The starting design was a nanobody, a single antibody domain of 118 residues, set against a RelE/ParE family toxin from a type II toxin-antitoxin system of the DPANN group. The target sequence may be just one domain of that protein.

Target sequence: MPYKVFFTHTFEKKLAKSEKSFQIRVDKILDRLMENPFTGKPLDVPWFREKKLGKQRIYFLVYEELKSVYLVNLSEKKDQQAIINSIRLLLDIYKKEIKELLKKKI

Starting nanobody: QVQLVETGGGLVQPGGSLKLSCAASGSISVFFRMGWYRQAPGKQRELVATMLRSGAIDSEDSVKGRFTISRDNAKNTVYLQMNSLKPEDTAVYYCNARRLSGISSDYWGQGTQVTVSS

Residues are numbered sequentially along each chain, not by an antibody scheme. All structures and binding outcomes here were computed, and none was measured.

All three of the nanobody's binding loops met the toxin. In CDR1, Phe32 lay against the target's Leu15 and Asp27, and Arg33 formed a salt bridge with Asp27. In CDR2, Leu52, Ala56 and Asp58 covered a helical stretch of the target around Ile24, with Ser54 hydrogen bonding to its Gln23 and Asp58 pairing with its Lys28. In CDR3, Arg98 bridged the target's Asp27 and Asp31, Leu100 rested on its Phe7 and Leu30, Ile103 on its Lys105, and Ser104 on its strand residue Val5. Each trial altered the best design so far, called the reference, and was compared with it.

When Asp58Asn was applied to the binder in trial 1, predicted binding went up sharply. The amide kept this CDR2 position against the target's Ile24 but gave up the salt bridge with Lys28. Elsewhere, the binder's Ser54 gained contact with the target's Lys20, including a hydrogen bond from its own backbone, and Ser104 settled against the target's Phe7. A neutral group may be cheaper than a carboxylate to shield from water beside an isoleucine, enough to outweigh an exposed ion pair. This variant became the reference.

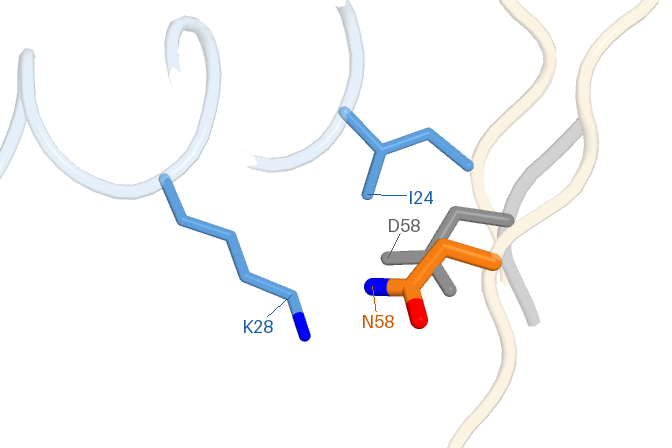
Asp58Asn beside the target's Ile24 and Lys28, with the old side chain gray, the new one orange and target residues blue. Each close-up shows one of several predicted models, with close polar atoms joined by dashes; the description keeps to bonds found in a majority of the models.

Upon Arg33Thr/Asn58Gly in trial 2, the complex was predicted to form far less readily. The model found no dependable placement for the binder. Threonine is too short and lacks the charge to replace Arg33's salt bridge with the target's Asp27, while glycine has no side chain to lay against Ile24. Either loss could have mattered, and both changes were dropped.

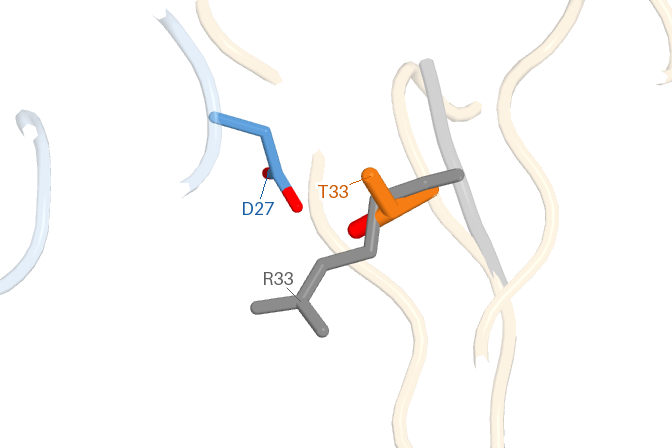
Arg33Thr near the target's Asp27, with the variant laid onto the earlier design's pose.

The Ile103Asn variant of trial 3 lost much of its predicted affinity. In the reference, this CDR3 isoleucine lay against the target's Lys4, Phe6 and Lys105. Asparagine retained the last two but lost Lys4, and the neighbouring Ser104 came away from the target's Phe7. An aromatic ring and the hydrocarbon stems of lysines probably suit a branched, nonpolar partner better than a small amide. Ile103 stayed.

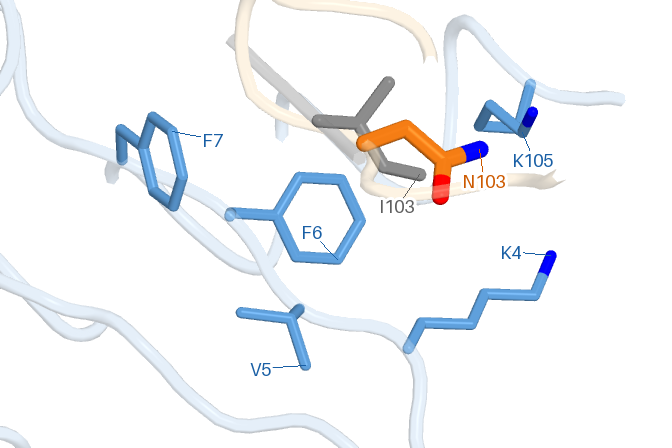
Ile103Asn with the target's Lys4, Val5, Phe6, Phe7 and Lys105.

The consequence of Ser104Gly, in trial 4, was greatly weakened binding in the model. Serine had touched the target's Phe7 and made a backbone-to-backbone hydrogen bond with Val5, whereas glycine held no lasting contact. The binder shifted, bringing its Phe32 onto the target's Phe7 and Leu30 and its Arg53 into a salt bridge with Glu12, while Ser54 left Lys20 and Arg98 left Leu30. Glycine can make the same backbone bond in principle, so its flexibility and missing side chain may have loosened the loop's hold on the strand. The change was discarded.

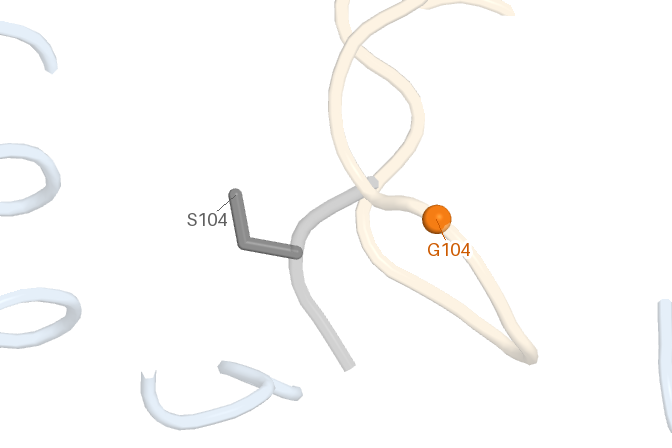
Ser104Gly, with the old binder laid onto the new pose and no target residue near enough to draw.

In trial 5, the Arg98Asn variant was compared with the reference, and its predicted binding was judged far worse. This CDR3 arginine had formed salt bridges with the target's Asp27 and Asp31, hydrogen bonded to the Asp27 backbone and leaned on Leu30. With asparagine, no convincing pose emerged. A short, neutral side chain presumably could not span two carboxylates a helical turn apart, so Arg98 was kept.

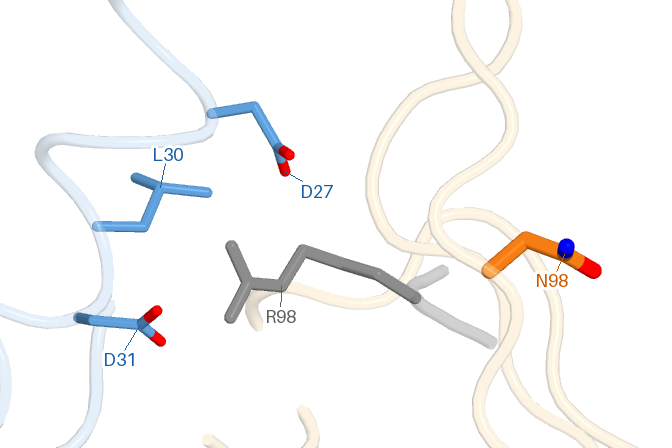
Arg98Asn with the target's Asp27, Leu30 and Asp31.

With Phe32Tyr/Asn58Ala applied in trial 6, computed binding went down steeply. Tyrosine kept the CDR1 ring against the target's Leu15 and Asp27 and exchanged packing on Gln23 for a hydrogen bond to its backbone. Alanine still touched Ile24, and the binder's Ile103 picked up the target's Ile106. These contacts do not explain so large a drop, and it cannot be assigned to either change. Neither was retained.

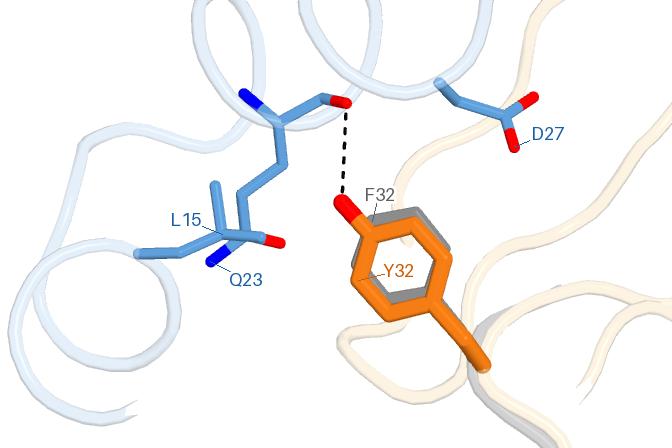
Phe32Tyr with the target's Leu15, Gln23 and Asp27.

Upon Arg33Met in trial 7, the modelled complex formed far less readily. Arginine had both packed against the target's Asp27 and paired with its charge, and with methionine the binder could not be placed reliably. Methionine is long and flexible but neutral, which points to charge as the missing ingredient. That would also fit the threonine of trial 2. The reference was unchanged.

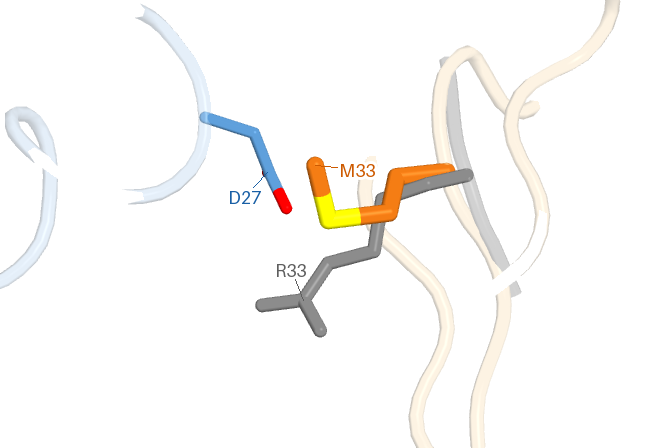
Arg33Met near the target's Asp27, with the variant laid onto the earlier design's pose.

The Ile57Asn variant of trial 8 suffered a large loss of predicted affinity. Both the old and new CDR2 side chains only grazed the target's Ile24, yet the binder moved and gained the same Phe32 and Arg53 contacts as in trial 4. Its Ser54 lost the target's Lys20, and its Arg98 lost the hydrogen bond to the Asp27 backbone. Direct contacts at position 57 do not account for this, though isoleucine may help support the loop's shape. It was kept.

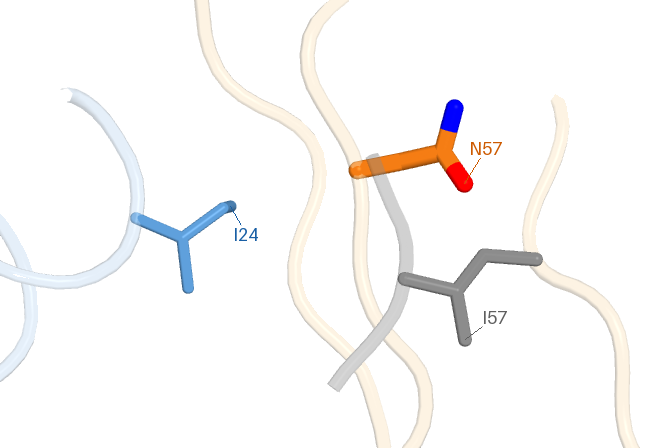
Ile57Asn near the target's Ile24.

The predicted consequence of Ser104Glu, in trial 9, was much weaker binding. Glutamate kept neither the backbone bond to the target's Val5 nor the contact with Phe7. The binder again slid into the arrangement with its Arg53 on the target's Glu12, losing Ser54's hold on Lys20 and the backbone bond between its Gly102 and the target's Phe7. A carboxylate is probably unwelcome beside this nonpolar part of the strand, and the change was set aside.

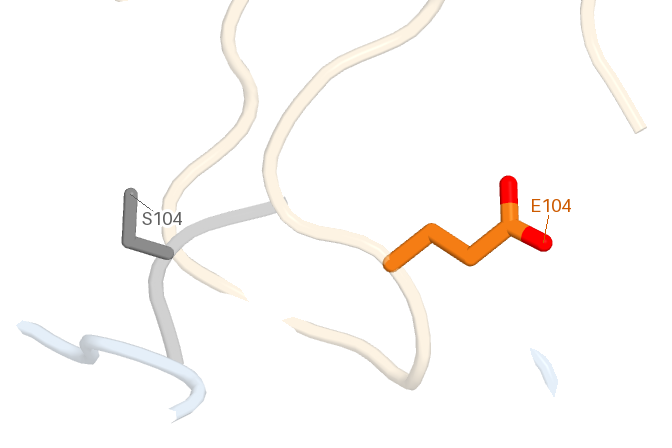
Ser104Glu, with the old binder laid onto the new pose and no target residue within drawing range.

In trial 10, the Gly102Ser variant was weighed against the reference, and its computed binding was judged worse. Glycine had used its backbone to hydrogen bond with both the backbone of the target's Phe7 and the side chain of Glu12. Serine preserved only the bond to Phe7. Adding a side chain may have restricted the CDR3 conformation that allowed both, so Gly102 remained.

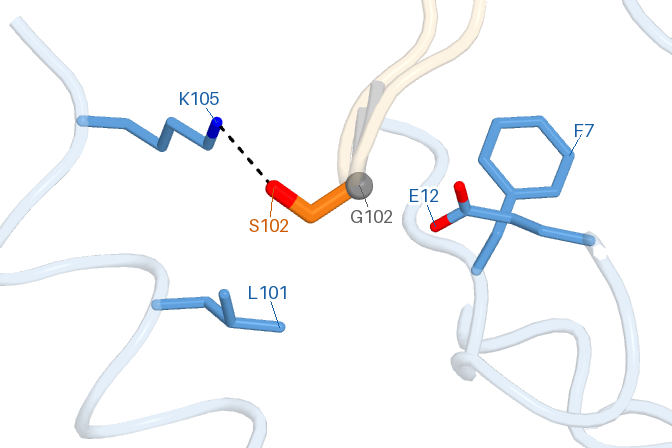
Gly102Ser with the target's Phe7, Glu12, Leu101 and Lys105.

When Arg33Lys/Ala56Gly was applied in trial 11, predicted binding went up. Lysine preserved the packing and salt bridge with the target's Asp27, consistent with a need for positive charge there. Glycine merely brushed the target's Lys20 and Ile24, on which alanine had rested, and the binder's Leu52 lost contact with Asp27. The thinner contacts do not explain the gain, and neither change can be credited alone. Both entered the new reference.

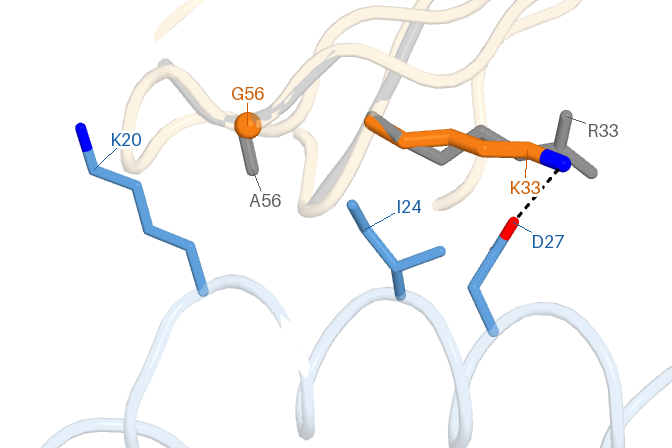
Arg33Lys/Ala56Gly with the target's Lys20, Ile24 and Asp27.

Upon Ser101Arg/Asp106Tyr in trial 12, the complex was expected to form far less readily. In CDR3, Ser101 had only skimmed the target's Glu12, and Asp106 had sat near the like-charged Asp31. Both replacements might look helpful on charge alone, but the model produced no trustworthy pose. One or both bulky side chains may have crowded the loop. The pair was dropped.

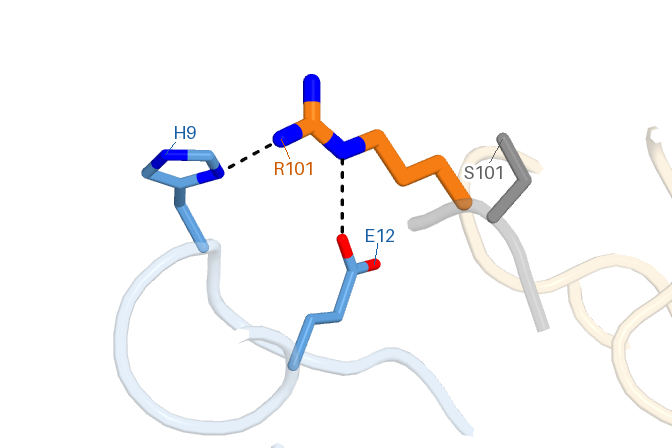
Ser101Arg with the target's His9 and Glu12.

The Phe32Ser/Asp106Asn variant of trial 13 lost a great deal of computed affinity. Serine made no stable contact where phenylalanine had covered the target's Leu15, Gln23 and Asp27. Asparagine lightly touched the target's Asp31 and Met34, and the binder's Leu52 regained Asp27. Losing the ring is a plausible cause, but the change at 106 may have contributed. Neither was carried forward.

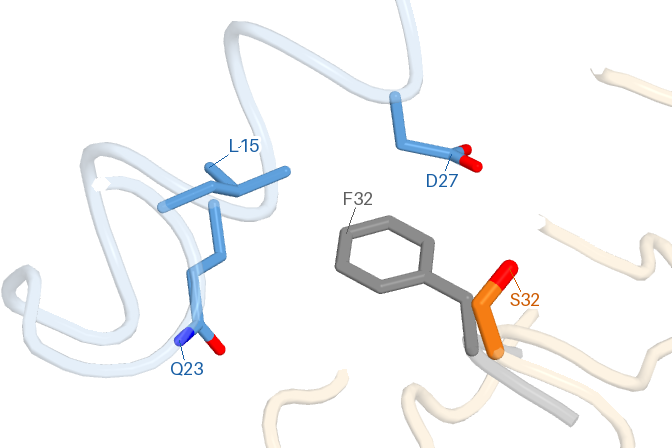
Phe32Ser with the target's Leu15, Gln23 and Asp27.

The consequence of Ser101Asn, in trial 14, was essentially preserved binding in the prediction. Asparagine stayed at the edge of the target's Glu12 and also brushed its Lys105, while the binder's Ile103 lost the target's Lys4. This peripheral position appeared to accept either small polar side chain. With no clear gain, the reference kept serine.

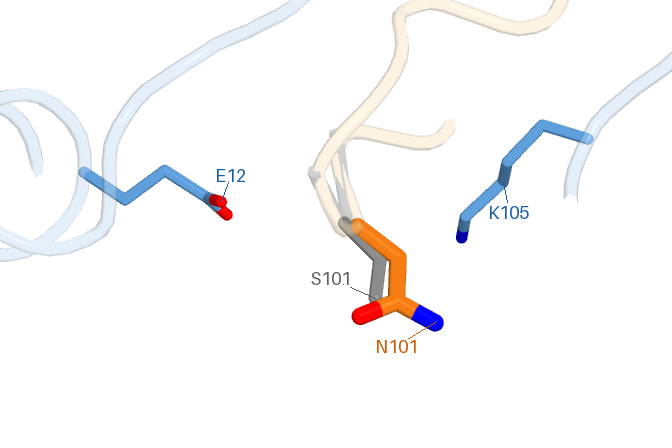
Ser101Asn with the target's Glu12 and Lys105.

In trial 15, the Asp106Ser variant was set against the reference, and its predicted binding was judged worse. Serine removed the negative charge near the target's Asp31 but made no persistent contact of its own. Relieving a repulsion might have been expected to help, so the contacts leave this result unexplained. Aspartate may serve the binder's own loop structure, and it stayed.

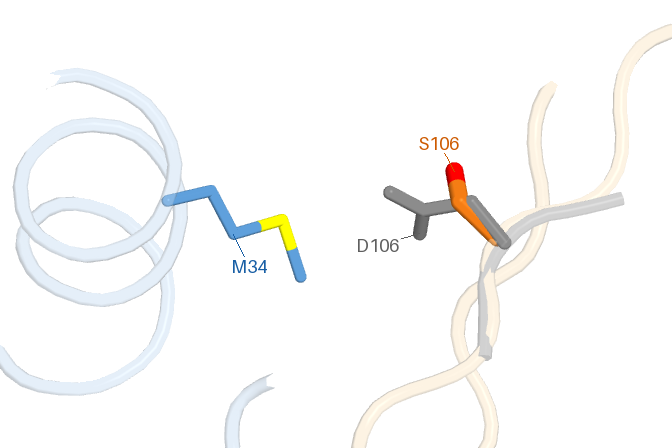
Asp106Ser near the target's Met34.

With Ser104Leu applied in trial 16, modelled binding went up. Leucine kept the backbone bond to the target's Val5 and extended the packing from Phe7 alone to Val5, Phe7, Leu30 and Met34, although the binder's Ile103 lost the target's Lys4. It appeared to fill a hydrophobic patch between strand and helix. That reading also fits the other variants here, since serine covered little of the patch, glycine offered no side chain and glutamate brought a charge. Leu104 joined the reference.

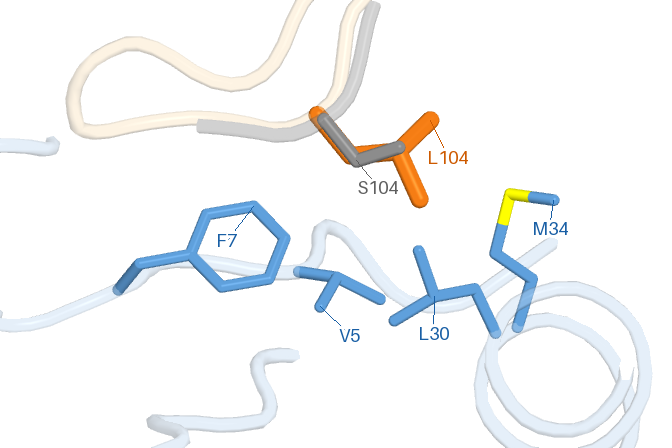
Ser104Leu with the target's Val5, Phe7, Leu30 and Met34.

Upon Arg98Ser in trial 17, the complex was predicted to form much less readily. As with asparagine, no reliable pose was found once the arginine's links to the target's Asp27, Leu30 and Asp31 were removed. Both substitutes were short and neutral, suggesting a need for reach, positive charge or both. Arg98 was retained.

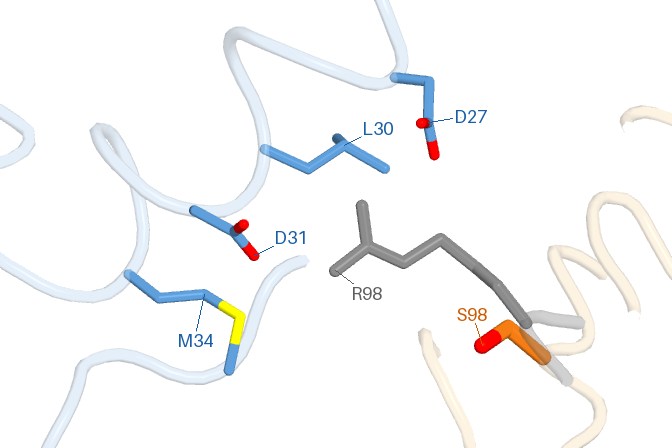
Arg98Ser with the target's Asp27, Leu30, Asp31 and Met34.

The best design overall was the reference from trial 16, carrying Arg33Lys/Ala56Gly/Asp58Asn/Ser104Leu. Its predicted binding was far better than that of the start, and its interface was modelled with confidence.

Final nanobody: QVQLVETGGGLVQPGGSLKLSCAASGSISVFFKMGWYRQAPGKQRELVATMLRSGGINSEDSVKGRFTISRDNAKNTVYLQMNSLKPEDTAVYYCNARRLSGILSDYWGQGTQVTVSS

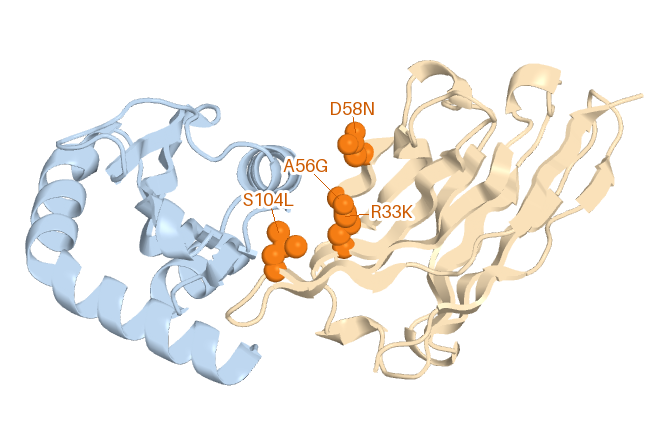
The whole final complex, with the target pale blue, the binder pale orange and side chains that differ from the start as orange spheres.

The predictions favored a binder that met the target's acidic Asp27 and Asp31 with long, positive side chains: arginine at 98, and lysine or arginine at 33. They also favored nonpolar cover beside those charges, with Leu104 on the target's Val5, Phe7, Leu30 and Met34, and Ile103 on its Phe6. Glycine at 102 and the backbone at 104 tied CDR3 to the target's strand. Near the target's Ile24, neutral asparagine at 58 was preferred to aspartate. The binder's Phe32, Leu52, Ser54 and Leu100 completed the interface, though Phe32 was never changed alone and the other three were never changed at all.

The predictions argued against neutral replacements at binder positions 33 and 98, glycine or glutamate at 104, serine at 102, and asparagine in place of Ile57 or Ile103. They also favored leaving Asp106 alone, despite the like charge it faced on the target.